Researcher: This site on a RidA family protein mixes aromatic, polar and charged side chains across a helix and the loop after it. How can a nanobody cover the greasy parts while satisfying groups that would otherwise bond with water?

The target is: MEKITKIETVEVAISRNGISQAVRFGNVLFVSGQVGEDIQGNIPKGIEAQVELAIENARRILRAAGSDLDKVLMCRCFLQKQEDFAGMNQVYFKYFGDAKVGPARYTVVAPPVADCYLFEIAMFAVVE

The starting nanobody is: QVQLVESGGGLVQAGGSLRLSCAASGIIVSKNLMAWYRQDPGKQRALVARIYGDGTTKYDDSVKGRFTISRDNAKNTVHLQMNSLKPEDTAVYYCNALSYSTAEYYWGQGTQVTVSS

A model of the two together, with the target as the first chain:
């Protein structure tokens, strides 16, 4: 019987409210939404820096689970503002543009819960 | 309307050089993702080199140190300098663009590169 296991790394901010950084069931990972905030609570200004940090946070979580960005199946991207779509894509495709089979993706303008977060990304991935 | 027109292909002896050019219209090469792909008969197109909007580059391992991607922003043109050519480099080469503002891909019609031994 497959167990639900928690994935956690000190390289990414750890929630004190019971939200796991990721959970694993079998060989599938569910990575919580990541924002452009470091472990010290710093949020860089501008969409490009925030996207880079959010994806790097997700990568750290993936690697803690024995996965990596090349194992991502789906990216769910959330923007504060429509005008940041081009800047998001400029950084996103530095990470995902080289894959033979890039992840599925949707992008919506659906503000993350705090105004300072320009971008949030959640991922489904596999561990092989 | 985005158009990409490749030129500079041809027949060259092994060890020689070619410079491919991709003239772009309807898209600004300095503000978008530009790339060169190759296609062998019966195969899917494969990445050769990429230049991102911020000017950073990426290369397939088989061409590192021999090929250089660059852009001429004034002429809105992307180039692939191909040095130390090998018969294995023989393929149709395609210019590719990804618009950051729309996430849409665009392709040129391709230019043949043939490297004789």
């Amino acid at each position: 019987m497959e167990k639900i296991t928690k994935i956690e790394t000190v390289e990414v901010a750890i929630s004190r409210n019971g939200i796991s950084q990721a959970v694993r069931f079998g060989n599938v990972l569910f990575v919580s939404g990541q924002v452009g905030e470091d472990i010290q609570g710093n949020i860089p200004k501008g969409i490009e820096a925030q996207v880079e940090l959010a994806i790097e946070n997700a990568r750290r979580i993936l690697r803690a689970a024995g996965s990596d960005l090349d194992k991502v199946l789906m990216c769910r991207c959330f923007l504060q503002k429509q005008e940041d779509f081009a800047g998001m894509n400029q950084v996103y495709f530095k990470y995902f543009g080289d894959a033979k089979v890039g992840p599925a993706r949707y992008t919506v303008v659906a503000p993350p819960v705090a105004d300072c977060y320009l971008f949030e990304i959640a991922m489904f991935a596999v561990v092989e | 309307q985005v158009q990409l027109v490749e030129s500079g292909g041809g027949l060259v002896q092994a060890g020689g050089s070619l410079r491919l050019s991709c003239a772009a219209s309807g898209i600004i090469v300095s503000k978008n993702l530009m790339a060169w792909y190759r296609q062998d008969p019966g195969k899917q197109r494969a990445l050769v080199a990429r230049i991102y909007g911020d000017g950073t580059t990426k290369y397939d391992d088989s061409v590192k140190g021999r090929f250089t991607i660059s852009r001429d922003n004034a002429k809105n043109t992307v180039h692939l300098q191909m040095n130390s050519l090998k018969p294995e480099d023989t393929a149709v080469y395609y210019c590719n663009a990804l618009s950051y503002s729309t996430a849409e891909y665009y392709w040129g019609q391709g230019t043949q590169v043939t490297v004789s031994s």

Modeller: All the structures and binding outcomes here are computed predictions, with no assay behind them. Numbering is sequential along each chain and follows no antibody scheme.

In the nanobody's CDR2 loop, Arg50 and Lys58 form salt bridges with target Asp98, while Asp54 pairs with target Lys94. In CDR3, Leu98 rests on target Phe93 and Tyr100 lies along the helix. Every replacement is in the nanobody, and each candidate is compared with the baseline, the best design so far.

Researcher: What comes of tyrosine 52 to histidine with tyrosine 105 to leucine?

Modeller: The rank is about the same, so neither is kept. His52 still lies against target Lys94 but lacks tyrosine's hydrogen bond to target Asp98. Leu105 gives up a faint contact with target Phe93.

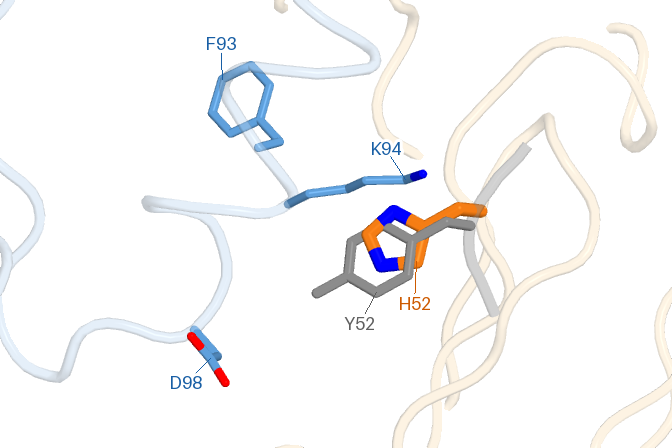
Tyrosine 52 to histidine, with the old side chain gray, the new one orange, and target Phe93, Lys94 and Asp98 blue. The close-ups each come from a single predicted structure, whose polar contacts are dashed; only those that persist from model to model count as bonds in the text.

Researcher: And threonine 56 to serine with serine 101 to phenylalanine?

Modeller: Predicted binding is essentially unchanged, and the baseline stays. Position 56 still grazes target Lys94. Phe101 settles against target Ala86, but binder Tyr52 loses its hydrogen bond to target Asp98, perhaps offsetting that gain.

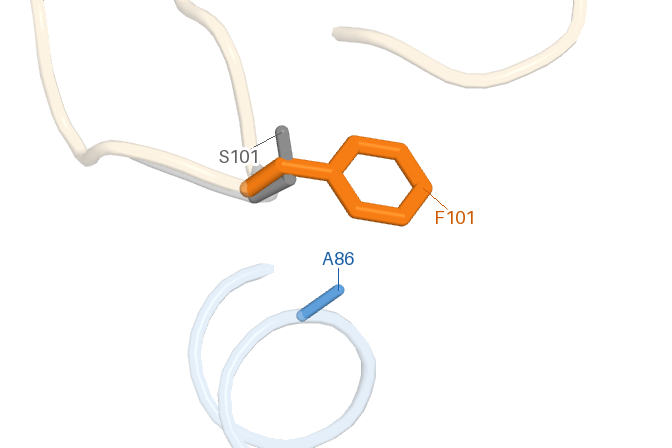
Serine 101 to phenylalanine, beside target Ala86.

Researcher: What about leucine 33 to tyrosine, in CDR1, with tyrosine 100 to histidine?

Modeller: That candidate ranks far lower, with no reliable placement on the target. In the baseline, Leu33 skims target Phe93, while Tyr100 covers target Ala86, Asn89 and Gln90. Added bulk at 33 or a smaller ring at 100 could be responsible.

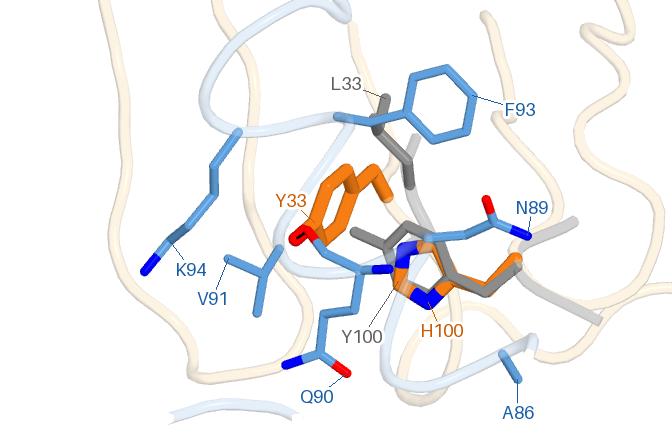
Leucine 33 to tyrosine and tyrosine 100 to histidine, with target Ala86, Asn89, Gln90 and Phe93.

Researcher: How does arginine 50 to glutamate fare with tyrosine 100 to isoleucine?

Modeller: The calculation strongly disfavors it and finds no convincing complex. Glutamate puts a negative charge where arginine pairs with target Asp98, and isoleucine removes the flat ring lying on the helix. Either could hurt.

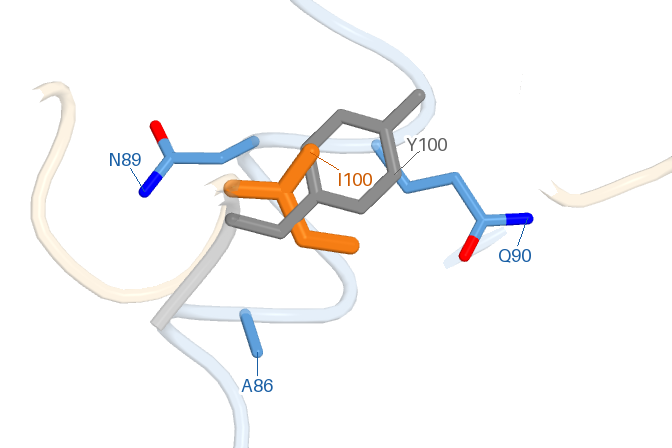
Tyrosine 100 to isoleucine, overlaid on the baseline pose beside target Ala86, Asn89 and Gln90.

Researcher: Suppose threonine 56 to serine comes with serine 99 to aspartate?

Modeller: The predicted effect is roughly neutral, and neither carries forward. Ser56 brushes target Lys94 as threonine does, and position 99 makes no lasting target contact with either side chain.

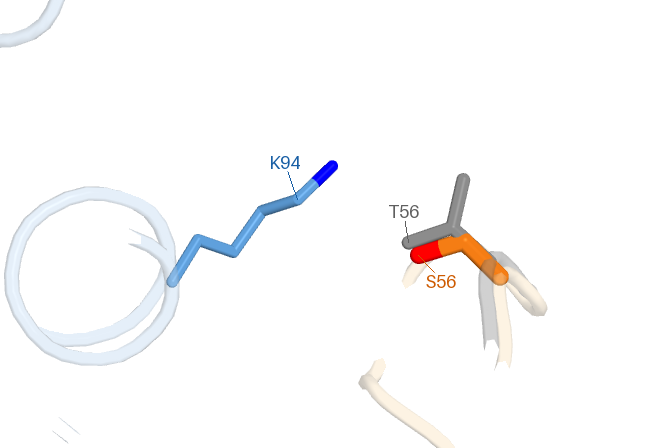
Threonine 56 to serine, near target Lys94.

Researcher: What does leucine 98 to phenylalanine do alone?

Modeller: Predicted binding is much weaker, and the pose becomes uncertain. Leucine packs against target Phe93. Aromatic rings often pair well, but this one may be too bulky for the space.

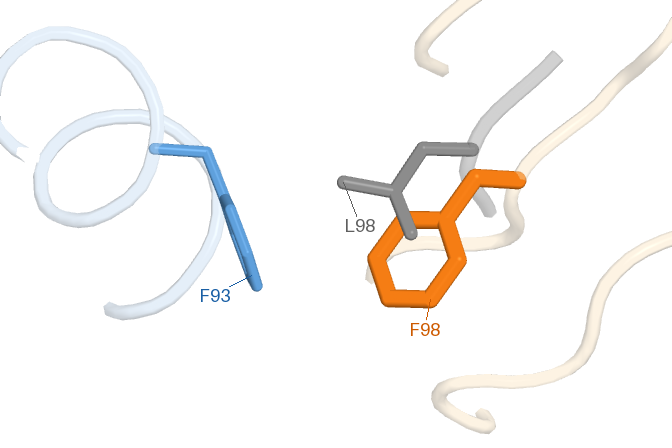
Leucine 98 to phenylalanine, with target Phe93.

Researcher: And tyrosine 100 to phenylalanine?

Modeller: It ranks lower, without a dependable pose. Only the hydroxyl is removed, yet Tyr100 hydrogen-bonds to target Asn89 through a backbone contact, so the contacts do not readily explain the loss.

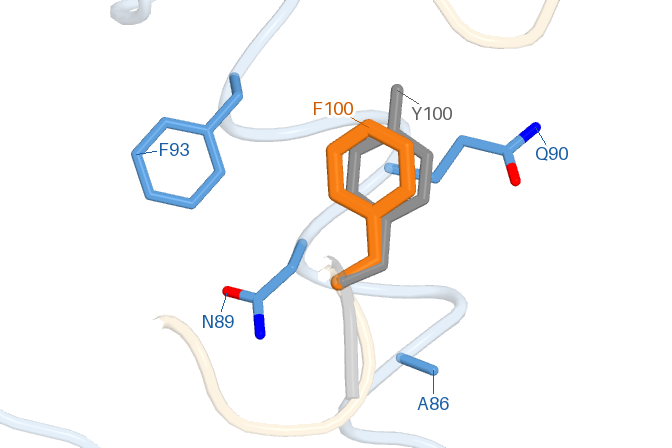
Tyrosine 100 to phenylalanine, with target Ala86, Asn89, Gln90 and Phe93.

Researcher: What of leucine 98 to serine with threonine 102 to glutamine?

Modeller: The predicted effect is strongly negative, and no clear binding geometry emerges. Thr102 only grazes target Phe85, so losing leucine's hydrophobic contact with target Phe93 seems the likelier cause, though the pair cannot prove it.

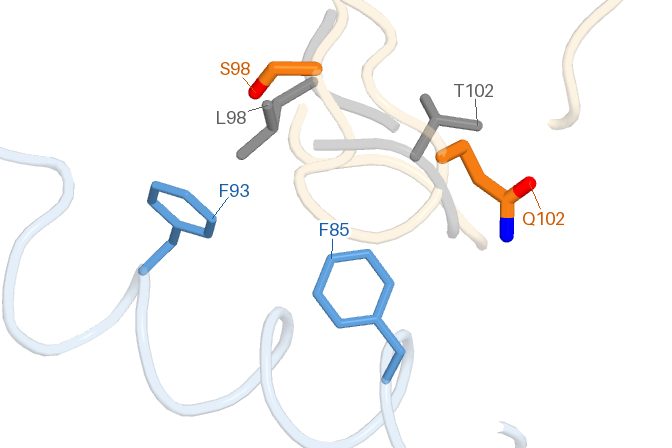
Leucine 98 to serine and threonine 102 to glutamine, overlaid on the baseline pose with target Phe85 and Phe93.

Researcher: How about aspartate 54 to tyrosine with threonine 102 to valine?

Modeller: This candidate ranks far lower and cannot be placed reliably. Tyrosine cannot reproduce aspartate's salt bridge to target Lys94. That plausibly matters more than exchanging threonine for similarly shaped valine, but the effects are not separated.

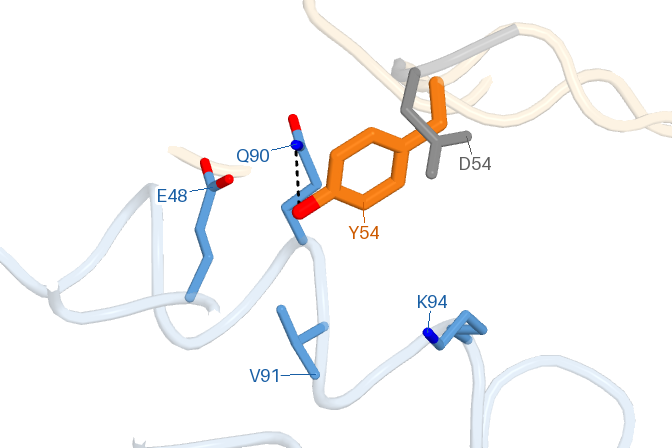
Aspartate 54 to tyrosine, with target Glu48, Gln90, Val91 and Lys94.

Researcher: What happens with tyrosine 52 to histidine and leucine 98 to valine?

Modeller: Predicted binding is much stronger, and this becomes the baseline. The smaller side chains keep their packing partners, His52 on target Lys94 and Val98 on target Phe93. Binder Leu33 now also packs against that phenylalanine, and framework Tyr37 meets target Ala99 and hydrogen-bonds to its backbone.

Meanwhile, target Asp98 loses its hydrogen bond from position 52, its salt bridge with Arg50 and its packing with Lys58. Binder Arg50 also gives up its bond to the backbone of target Gly97. Less bulk may let the nanobody settle differently, though neither replacement can take sole credit.

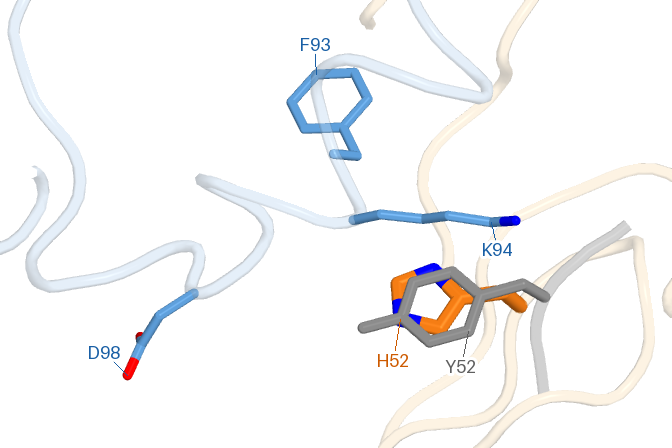
Tyrosine 52 to histidine, with target Phe93, Lys94 and Asp98.

Researcher: From there, what does arginine 50 to lysine do?

Modeller: The calculation disfavors it. In this baseline, Arg50 hydrogen-bonds to the backbone of target Lys94 and rests on target Gly97. Lysine instead bonds to that glycine's backbone and, along with binder Lys58, pairs with target Asp98. Binder Tyr37 loses its hold on target Ala99 and Lys100, which may outweigh the new salt bridges.

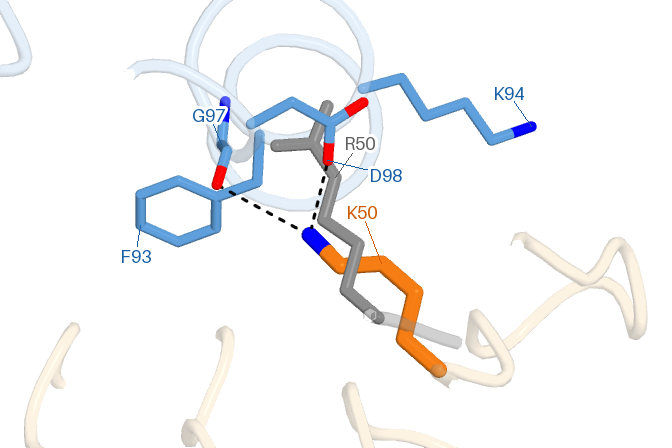
Arginine 50 to lysine, with target Phe93, Lys94, Gly97 and Asp98.

Researcher: And threonine 56 to serine by itself?

Modeller: It ranks higher and joins His52 and Val98 in the baseline. Both side chains make only glancing contact with target Lys94, so the contacts do not explain why removing a methyl helps. The earlier neutral candidates with Ser56 have a different background and an accompanying replacement.

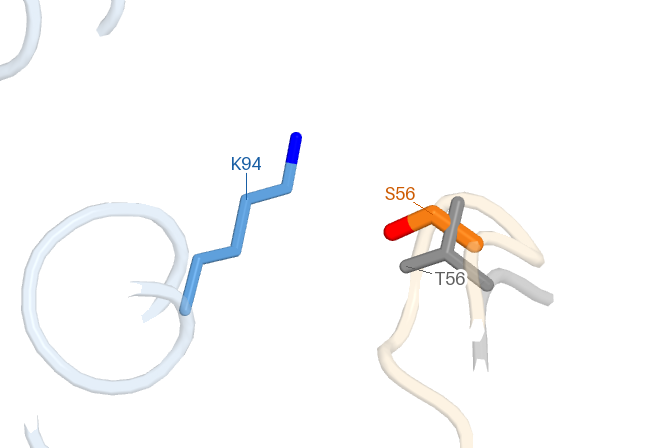
Threonine 56 to serine, beside target Lys94.

Researcher: What about histidine 52 to tyrosine with tyrosine 105 to asparagine?

Modeller: The predicted effect is large and negative. Binder Tyr52, Arg50 and Lys58 regain their polar contacts with target Asp98, and Arg50 shifts its backbone bond from target Lys94 to Gly97. Target Ala99 loses contact with both binder position 105 and Tyr37. This resembles the starting arrangement, and either replacement could drive the return.

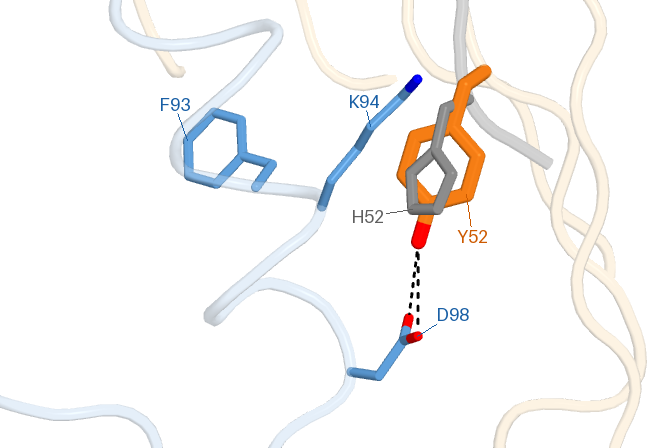
Histidine 52 to tyrosine, with target Phe93, Lys94 and Asp98.

Researcher: How does histidine 52 to arginine fare?

Modeller: It ranks far lower, with no trustworthy pose. Histidine lies against target Lys94, so a long, positive side chain here may bring both crowding and repulsion.

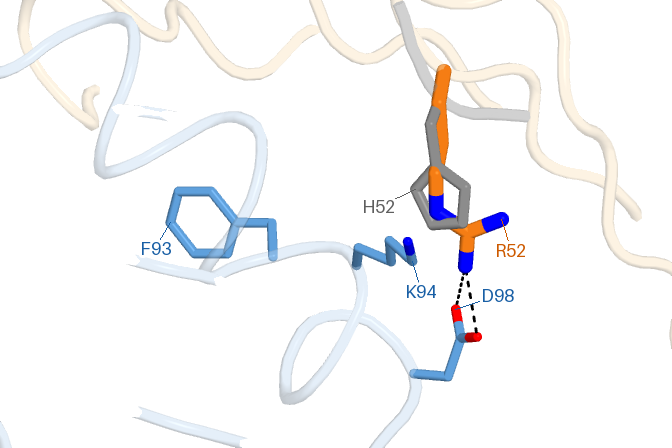
Histidine 52 to arginine, with target Phe93, Lys94 and Asp98.

Researcher: And arginine 50 to serine?

Modeller: Predicted binding is weaker. Arginine's bond to the backbone of target Lys94 goes, and binder Ser50, His52 and Lys58 all engage target Asp98. Binder Leu33 moves from target Phe93 to Gly97, and Tyr37 releases target Ala99. As with lysine, bonds to the aspartate seem a poor exchange.

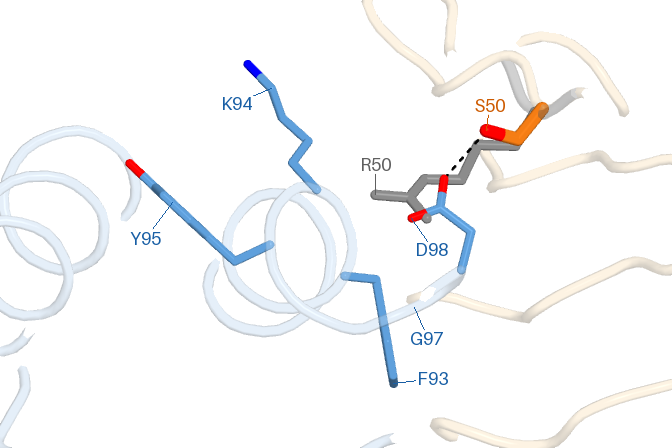
Arginine 50 to serine, with target Phe93, Lys94, Tyr95, Gly97 and Asp98.

Researcher: What does serine 101 to arginine do?

Modeller: The rank hardly moves, so serine stays. Either residue only skims target Phe85 and Ala86, suggesting a tolerant edge position, as the Phe101 candidate also does.

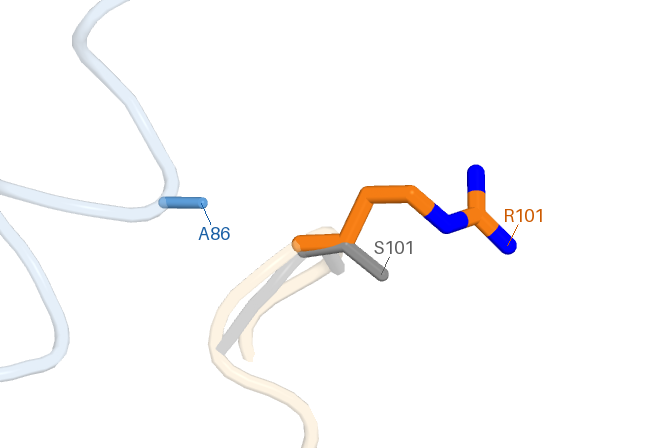
Serine 101 to arginine, near target Ala86.

Researcher: What about serine 56 to lysine with valine 98 to threonine?

Modeller: The pair is strongly disfavored by the calculation. Lys56 brings a positive charge close to target Lys94. Thr98 still contacts target Phe93 but has a hydroxyl in place of a methyl. Repulsion and a poorer hydrophobic match could both contribute.

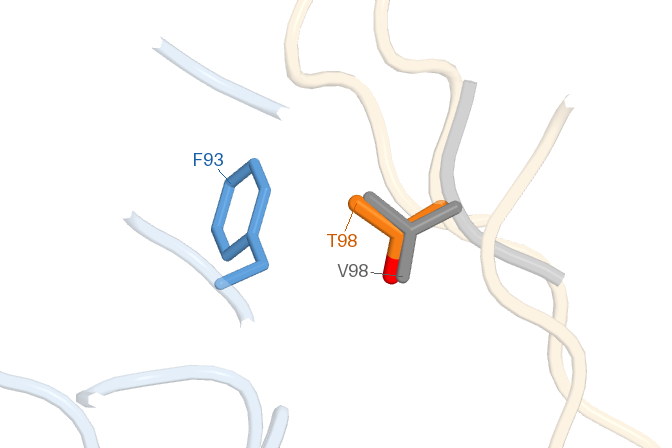
Valine 98 to threonine, with target Phe93.

Researcher: Which design is best overall?

Modeller: The one combining tyrosine 52 to histidine, threonine 56 to serine and leucine 98 to valine. It ranks far higher than the start, and its predicted interface is moderately confident.

Its sequence is: QVQLVESGGGLVQAGGSLRLSCAASGIIVSKNLMAWYRQDPGKQRALVARIHGDGSTKYDDSVKGRFTISRDNAKNTVHLQMNSLKPEDTAVYYCNAVSYSTAEYYWGQGTQVTVSS

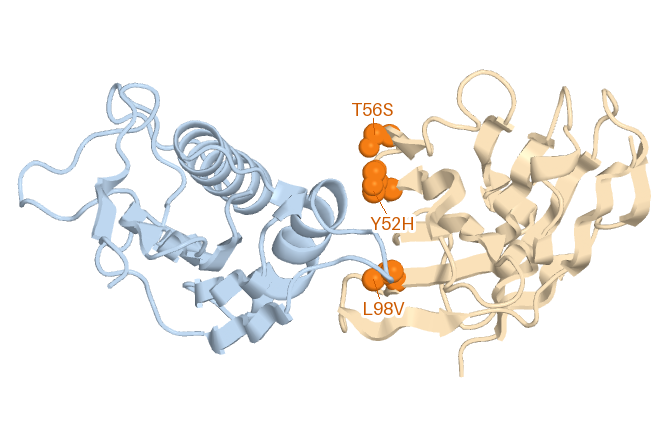
The final complex, with the target pale blue, the binder pale orange, and side chains that differ from the start as orange spheres.

Researcher: So what does this target want from a binder?

Modeller: The predictions favor compact hydrophobic residues around target Phe93, supplied by binder Val98, Leu33 and Ala103, with tyrosine at 100 along the helix. Around target Lys94, they favor binder histidine at 52, in combination with Val98, plus aspartate at 54 for the charge, small serine at 56, and arginine at 50 reaching the backbone.

They also favor covering the target's loop. Binder Tyr37 bonds to the backbone of target Ala99, while binder Arg45, Leu47, Tyr105 and Trp107 pack along target Asp98 to Lys100. Binder positions 99 and 101 appear tolerant.

The calculation disfavors phenylalanine at binder 98 or 100 and arginine at 52. Paired replacements also caution against polar residues at 98, positive charge at 56 and losing the acid at 54. Extra salt bridges to target Asp98 are not favored when they come at the cost of contact with target Ala99.